Target, a DUF4258 domain-containing protein from Thermofilum adornatum (possibly one domain of it): MGYKIRLTKHAMERMALRAISLSELELALSGDPSYRDKTGAEIYVKKLKDYSLIVIVNKIDDILKVITVYKARKVDKLIRNKLRKGLWEKLK

Starting antibody Fv: VH: EVQLQQSGPELVKPGASVKMSCKASGYTFTDYTMHWVKQKPGQGLEWIGYIFAEIDLVKYNEKFKGKATLTSDKSSSTAYMELSSLASEDSAVYYCARNDYRSGLDYWGQGTLVTVSA VL: NIMMTQSPSSLAVSAGEKVTMSCKSSQSLLYDEEGITYLAWYQQKPGQSPKLLIYWASKRASGVPDRFTGSGSGTDFTLTISSVQAEDLAVYYCHQADSDQTFGGGTKLEIK

Modelled complex:
Amino acid sequence: MGYKIRLTKHAMERMALRAISLSELELALSGDPSYRDKTGAEIYVKKLKDYSLIVIVNKIDDILKVITVYKARKVDKLIRNKLRKGLWEKLK
Amino acid sequence: EVQLQQSGPELVKPGASVKMSCKASGYTFTDYTMHWVKQKPGQGLEWIGYIFAEIDLVKYNEKFKGKATLTSDKSSSTAYMELSSLASEDSAVYYCARNDYRSGLDYWGQGTLVTVSA
Amino acid sequence: NIMMTQSPSSLAVSAGEKVTMSCKSSQSLLYDEEGITYLAWYQQKPGQSPKLLIYWASKRASGVPDRFTGSGSGTDFTLTISSVQAEDLAVYYCHQADSDQTFGGGTKLEIK
Repeated sequence: MGYKIRLTKHAMERMALRAISLSELELALSGDPSYRDKTGAEIYVKKLKDYSLIVIVNKIDDILKVITVYKARKVDKLIRNKLRKGLWEKLK
Repeated sequence: EVQLQQSGPELVKPGASVKMSCKASGYTFTDYTMHWVKQKPGQGLEWIGYIFAEIDLVKYNEKFKGKATLTSDKSSSTAYMELSSLASEDSAVYYCARNDYRSGLDYWGQGTLVTVSA
Repeated sequence: NIMMTQSPSSLAVSAGEKVTMSCKSSQSLLYDEEGITYLAWYQQKPGQSPKLLIYWASKRASGVPDRFTGSGSGTDFTLTISSVQAEDLAVYYCHQADSDQTFGGGTKLEIK
């Protein structure tokens, strides 16, 4: 792992409220980001058994600043809607 | 096997403080939030707060701010709750419970009975 | 702060009967992006700690018999026991985990 992970207060509260462990967060961030939003934040998607994790990150040098994190049961529908509305763009 | 083992019952006088423990085993303590719940005899469940030891985050139900203090010891996988300035209304069973990935309290301790009597 | 209201406060039925009980939240627990409703049901038998029955409004926890069914969305939630057994004597609590954790007041189930 070549990046340091930094959590915003909002991300920490979402992890506690949604029962998202640091281990799950690190697993989601171990791959490459899949999308970018209009602010330039990168979006990591990790499919798990009962849901997917969506992690929204500002990347600054060697730091992944986690802005927010949440679970999605219908991740394909979520992604299609975000792309259709132009809110997210796919990364290669 | 996930287990939450709570400390034994406490008989205390009004005005005293008590610190109880909840020792976790069978999972990685820092991966889960630990919640505390109060139940007065014959009454329902009342949420006190949680501690997320991995990031030192504590949140309290407003009703319990100043009454309860939540701490933990990562090296012993133990969560603690201290109740201060005890009064008769603090007589209750106090549970610890793990909040899992489903946002459910999936494992509960056996409860710690606190009895406040003159 | 989200308030949870359960009804009825108690009921008594014969073994084998179907039971439904209600839990209503003071605001919607529906999250469009997540597709998850953080609503759980707990069973507390006499003298025991609570036990998780249902999470995400409708999913049974491990080891929970299929006679227990959670349903509902938004603000209105129901726990149904399709054929009550003697061992189901308990108080049943709903619980929301969206913000400050809130329990309903409980529904006591007695078996005649």

The site comprised a largely helical stretch from M12 to E24 with neighboring L7, the loop residues D50 and Y51, and the Y70–A72 strand leading to R73 and the helical L78 and K82. Antibody residues are marked heavy or light, and unmarked residues belong to the target. Numbering is sequential along each chain. All structures and effects on binding were computed rather than measured, and may be mistaken.

At the start, CDR-H2 lay against M12, E13, M15, A16 and L22, while CDR-H3 reached from A16 and L17 to Y51 and K71. The light chain surrounded R18 and covered Y70, K71 and R73. Each trial was compared with its parent, the best design at that point.

Trial 1 combined heavy L57F with light Y31D, and predicted affinity was essentially unchanged. The phenylalanine kept the leucine's contacts with M12 and E13 and added K9, while the aspartate formed a salt bridge with R18. However, the pose shifted and CDR-H3 lost contacts with L17, Y51 and K71, possibly offsetting those gains. Neither swap was kept.

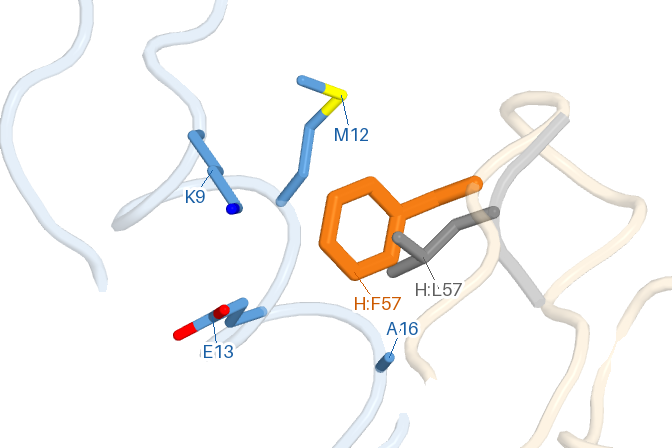
Heavy L57F near K9, M12, E13 and A16, with the old side chain in gray, the new one in orange and target residues in blue. In every panel, a dashed line is a polar contact in that particular model; the text counts only contacts that most of the models share.

In trial 2, heavy F52Y and heavy I55L increased predicted affinity. The leucine touched L7 as well as M12, whereas the tyrosine kept A16 but gave up M15. Leucine branches farther from the backbone than isoleucine and may have fitted this hydrophobic patch better, although the swaps were not tested separately. Both were carried forward.

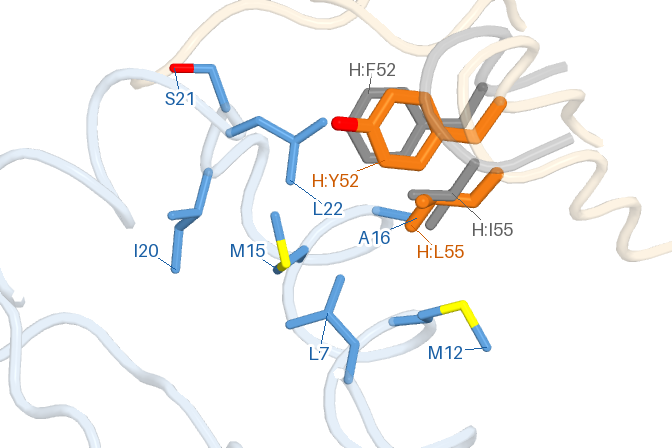
Heavy F52Y and heavy I55L among target residues including L7, M12, M15 and A16.

Trial 3 introduced heavy R102Y and light K59D, and predicted affinity was higher. The arginine had only grazed K71, but the tyrosine rested against D50 and Y51 and hydrogen-bonded to D50. In CDR-L2, a lysine close to R73 gave way to an aspartate that formed a salt bridge with it. Both swaps removed positive charge near basic target residues, plausibly relieving repulsion, and both entered the parent.

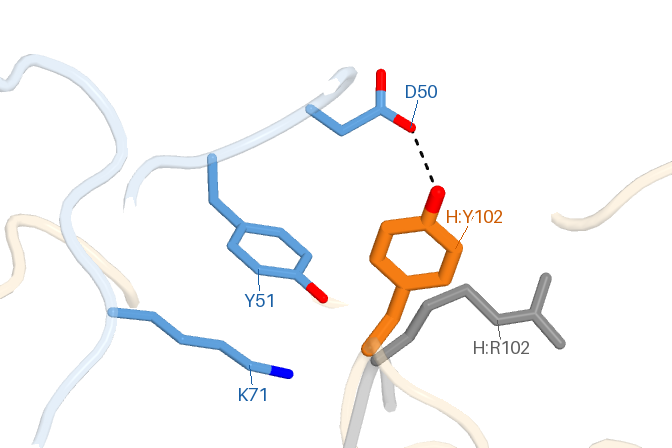
Heavy R102Y with D50, Y51 and K71.

With heavy Y50I and heavy S103E, trial 4 was less likely to bind, by the model. The isoleucine still touched A16, though without an aromatic ring. The serine had sat loosely beside L17, R18 and A19, and the glutamate found no lasting partner, even in R18. Heavy D31 also lost contact with S21. The parent was retained.

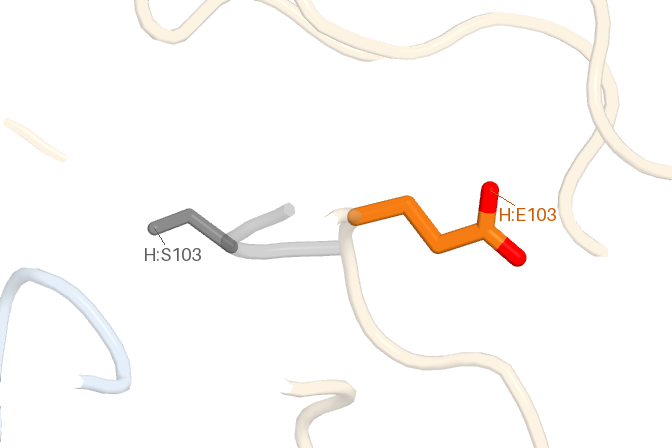
Heavy S103E, with the old binder laid onto the new pose.

Trial 5 paired heavy Y50Q with light D59Y, and predicted affinity decreased sharply. The complex could not be modelled reliably, so the new contacts were unknown. Removing both the ring beside A16 and the charge paired with R73 was a possible cause. The swaps were dropped.

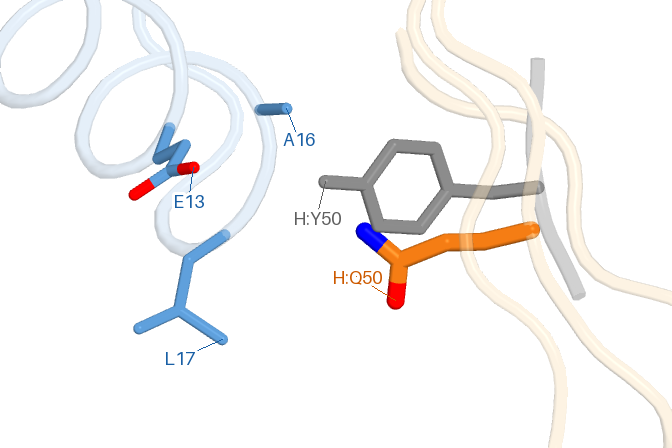
Heavy Y50Q with E13, A16 and L17.

Heavy T33V, the single swap of trial 6, was expected to enhance affinity. This CDR-H1 position touched A16 before and after. Valine has a methyl in place of threonine's hydroxyl, which probably suited the nonpolar alanine better. The swap was kept, although light E33 lost its contacts with Y70.

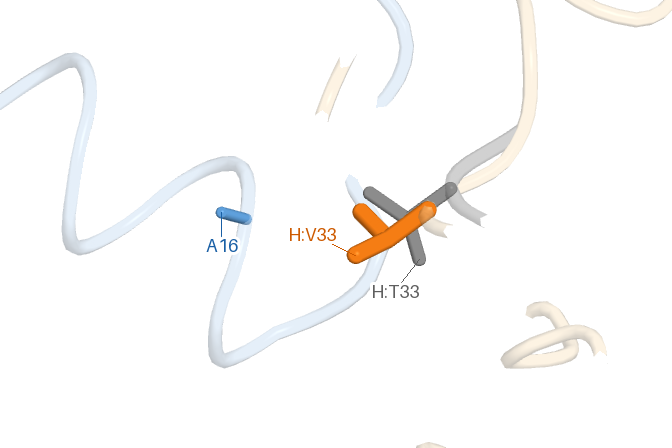
Heavy T33V beside A16.

Trial 7 made heavy L55I, heavy Y102R, light E33D and light I36L, and predicted affinity was much lower. The light swaps preserved the contacts with K71, R73, L78 and K82. The heavy swaps restored two starting residues, and the isoleucine lost M15 while the arginine lost D50 and Y51. These reversions were therefore the likelier cause, even though heavy Y101 picked up D50 and Y51. None of the four was adopted.

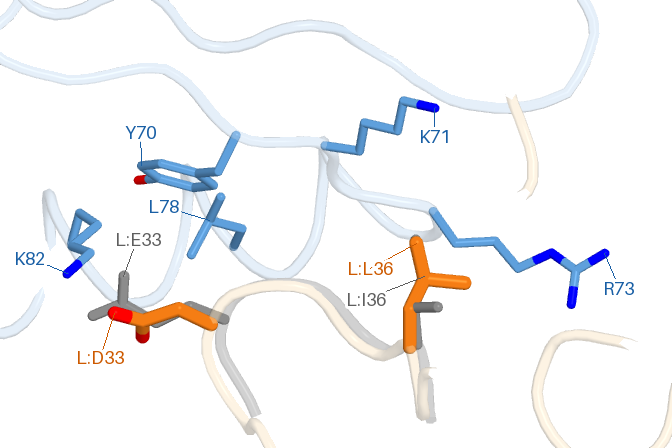
Light E33D and light I36L with Y70, K71, R73, L78 and K82.

In trial 8, heavy L57F, light Y38R, light D59R and light A97L were expected to reduce affinity greatly. The phenylalanine again reached K9, but no new light residue held a stable contact, so their predecessors' packing and backbone hydrogen bond with R18 and salt bridge with R73 disappeared. CDR-H3 also lost hydrogen bonds to D50 and K71. The target's arginines may have repelled the new ones. The parent stood.

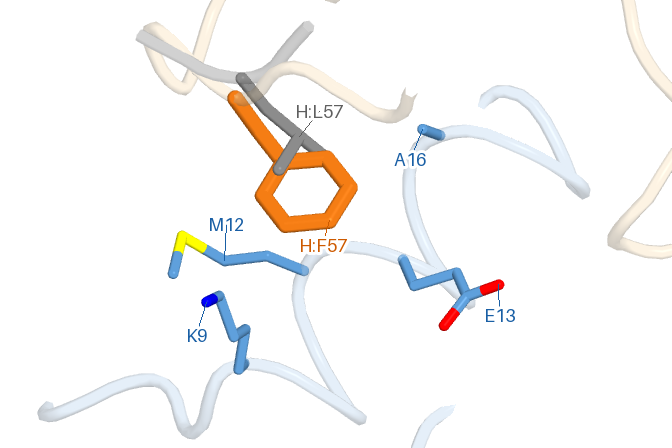
Heavy L57F with K9, M12, E13 and A16.

Trial 9 tested light A97F alone, which made the design far less likely to bind, by the model. The backbone hydrogen bond from this CDR-L3 position to R18 survived, and heavy E54 gained one to the L22 backbone, so the contacts did not explain the result. The ring may have been too bulky for the loop. Alanine stayed.

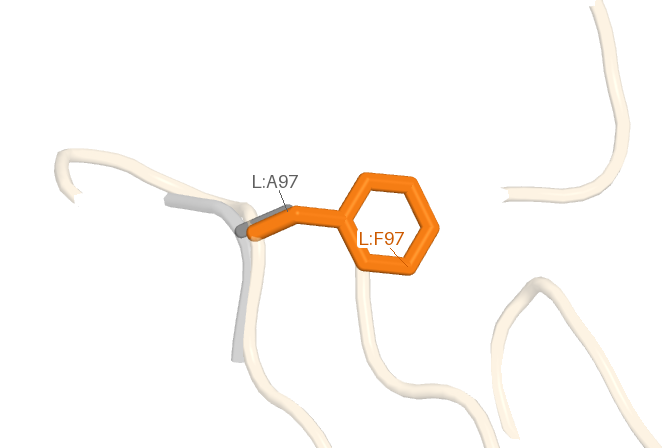
Close-up of light A97F.

Heavy N99I and light I36E lowered predicted affinity in trial 10. Heavy position 99 remained only loosely in touch with A16 and A19. The glutamate formed a salt bridge with R73 and a hydrogen bond to its backbone, but packing against K71 was lost, as was the backbone pairing of light E34 with R73. Heavy Y102 also left Y51. The new charge pair apparently did not compensate, and both swaps were discarded.

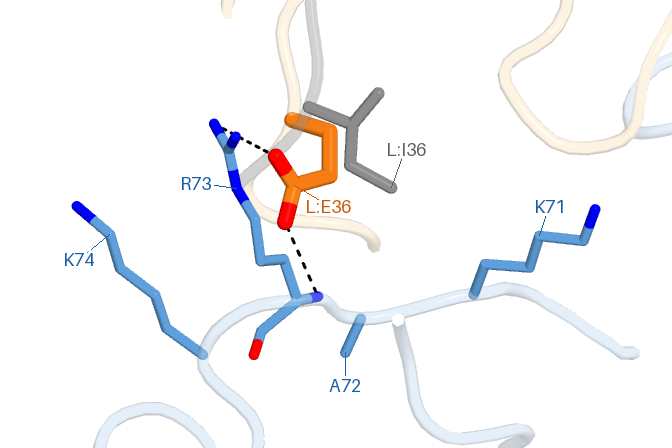
Light I36E with K71, A72, R73 and K74.

Trial 11 lengthened an acidic CDR-H1 side chain with heavy D31E, and predicted affinity increased. The aspartate had brushed S21, and the glutamate brushed both S21 and S23. Nearby, heavy E54 hydrogen-bonded to the L22 backbone and heavy L55 gained contact with L22, suggesting a closer fit along this edge of the site. The swap joined the parent.

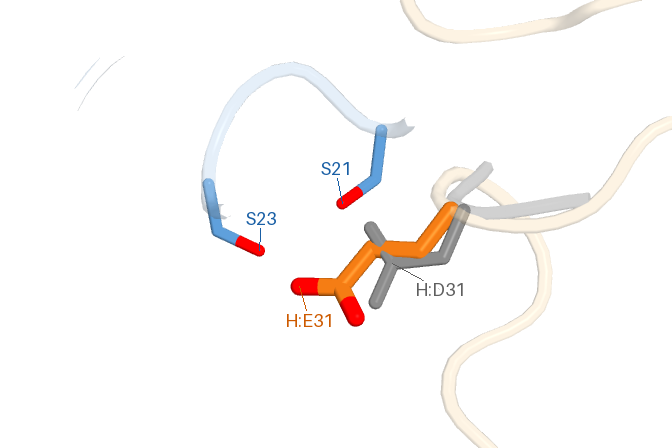
Heavy D31E beside S21 and S23.

Trial 12 repeated light A97F on the new parent, and predicted affinity was lower. This time the backbone hydrogen bond to R18 was lost, and the phenylalanine only skimmed L17 and R18. New CDR-H3 contacts with R18 and E24 were evidently insufficient. Together with trial 9, this suggested little tolerance for bulk here, and alanine was retained.

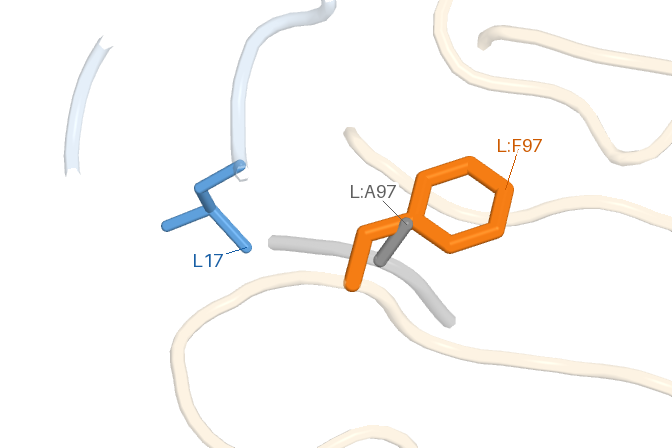
Light A97F near L17.

Trial 13 combined heavy E54A, heavy Y101K, light E34V and light D98Y, giving a design more likely to bind, by the model. The lysine kept the tyrosine's backbone hydrogen bond to K71 and added a salt bridge with E24, a hydrogen bond to S21 and packing against Y51. The valine preserved the backbone pairing with R73 and settled against Y70, K71 and A72, consistent with valine's preference for extended strands. Heavy E31 now hydrogen-bonded to S21 and S23.

The other two swaps gave up polar contacts. Heavy A54 still touched L22 but no longer bonded to its backbone, and light Y98 kept the backbone hydrogen bond to R18 without the salt bridge. The lysine and valine thus seemed the likelier contributors, though neither was isolated. All four were carried forward.

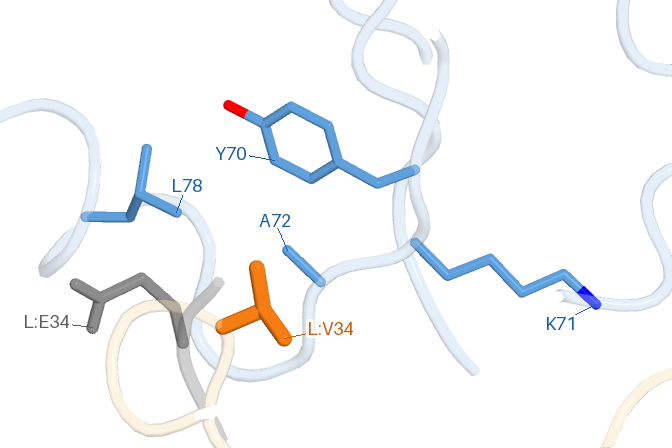
Light E34V with Y70, K71, A72 and L78.

In trial 14, heavy V58T and light V34T left predicted affinity about the same. Heavy position 58 had no persistent target contact with either residue. Light T34, similar in shape to valine, reproduced its packing and extended the backbone pairing to K74, suggesting that this position could accept a hydroxyl. The parent was not replaced.

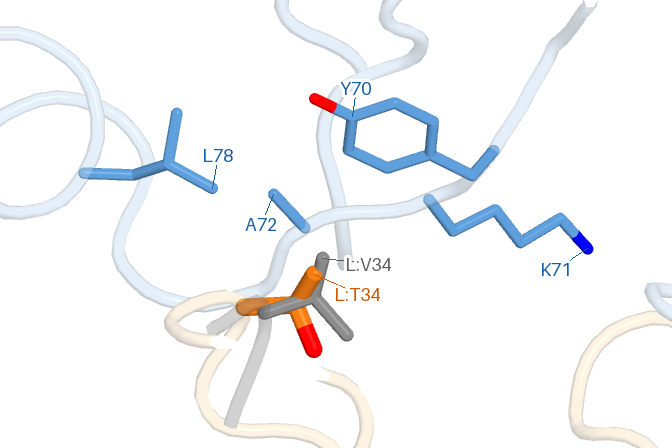
Light V34T with Y70, K71, A72 and L78.

Heavy Y52V and heavy K101L, in trial 15, brought a large decrease in predicted affinity. In the parent, the tyrosine covered M15 and A16 and hydrogen-bonded to the I20 backbone, whereas the small valine scarcely reached A16. The leucine retained packing against E24 and the backbone bond to K71, but had no amino group to pair with E24 or S21. Either loss could have mattered, and neither swap was kept.

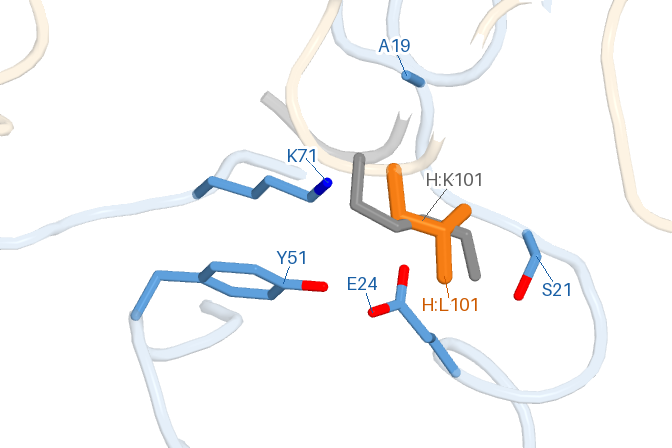
Heavy K101L with A19, S21, E24, Y51 and K71.

Trial 16 made heavy E31H alone, which was expected to reduce affinity. The histidine kept the hydrogen bond to S23 and leaned against L22, but lost the bond to S21. A flexible side chain ending in a carboxylate seemed better able to span both serines, and glutamate remained.

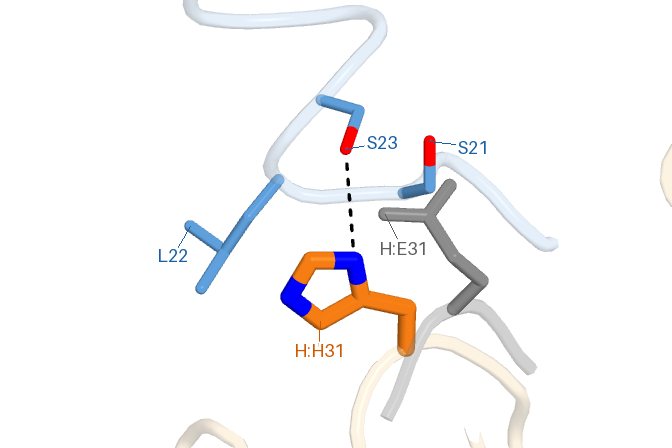
Heavy E31H with S21, L22 and S23.

Trial 17 placed two aromatics in CDR-L1, light E33W and light G35Y, with no clear change in predicted affinity. The tryptophan traded the K82 salt bridge for broader packing across I54, Y70, L78 and K82. Where glycine had hardly met R73, the tyrosine touched R73, K74, K77 and L78 and hydrogen-bonded to N81. The added surface may only have balanced the lost charge pair and the loss of contact between light V34 and K71. The parent was kept.

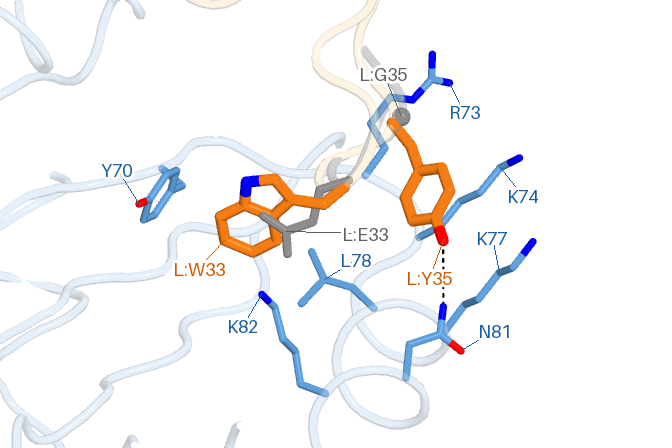
Light E33W and light G35Y among target residues including Y70, R73, L78, N81 and K82.

In trial 18, heavy E31N, heavy Y102F, light V34N and light D100T decreased predicted affinity. Heavy N31 touched S21 but bonded to neither serine, and heavy F102 kept its packing but lacked the hydroxyl for D50. Light N34 bonded to the K71 backbone at the expense of the pairing with R73 and packing against K71 and A72. Light position 100 stayed at the fringe of L17. The effect could not be assigned to one swap, and all were dropped.

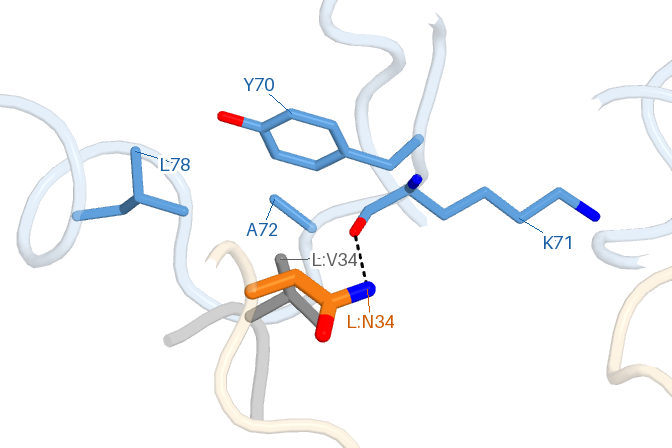
Light V34N with Y70, K71, A72 and L78.

The best design overall came from trial 13, with a confidently modelled interface and much higher predicted affinity than the start. It carried heavy D31E, T33V, F52Y, E54A, I55L, Y101K and R102Y, together with light E34V, K59D and D98Y.

Final antibody Fv: VH: EVQLQQSGPELVKPGASVKMSCKASGYTFTEYVMHWVKQKPGQGLEWIGYIYAALDLVKYNEKFKGKATLTSDKSSSTAYMELSSLASEDSAVYYCARNDKYSGLDYWGQGTLVTVSA VL: NIMMTQSPSSLAVSAGEKVTMSCKSSQSLLYDEVGITYLAWYQQKPGQSPKLLIYWASDRASGVPDRFTGSGSGTDFTLTISSVQAEDLAVYYCHQAYSDQTFGGGTKLEIK

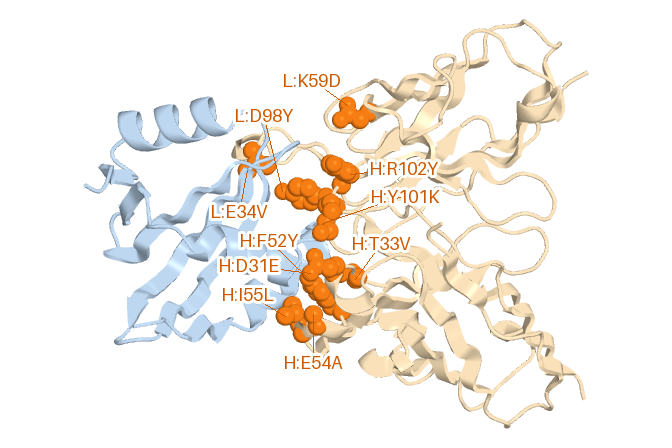
The whole final complex, with the target in pale blue, the binder in pale orange and side chains that differ from the start as orange spheres.

Against M12, M15, A16 and L22, the predictions favored a nonpolar and aromatic surface built from heavy V33, Y50, Y52, L55 and L57. Beside it, they favored polar groups with enough reach: heavy E31 for S21 and S23, heavy K101 for E24, and heavy Y102 for D50, with its ring against Y51. On the light chain they favored a small branched residue at light 34 along the Y70–R73 backbone and an acid at light 59 facing R73, while light Y38 and the backbones of light A97 and light Y98 held R18. Among the adopted swaps, only heavy T33V and heavy D31E were tested alone.

The predictions argued against phenylalanine at light 97 and histidine at heavy 31. Less directly, from combined swaps, they disfavored positive charge near R18 or R73, replacing the tyrosines at heavy 50, 52 and 102, and disturbing the backbone pairing with R73. Larger side chains that added contacts did not necessarily raise predicted affinity.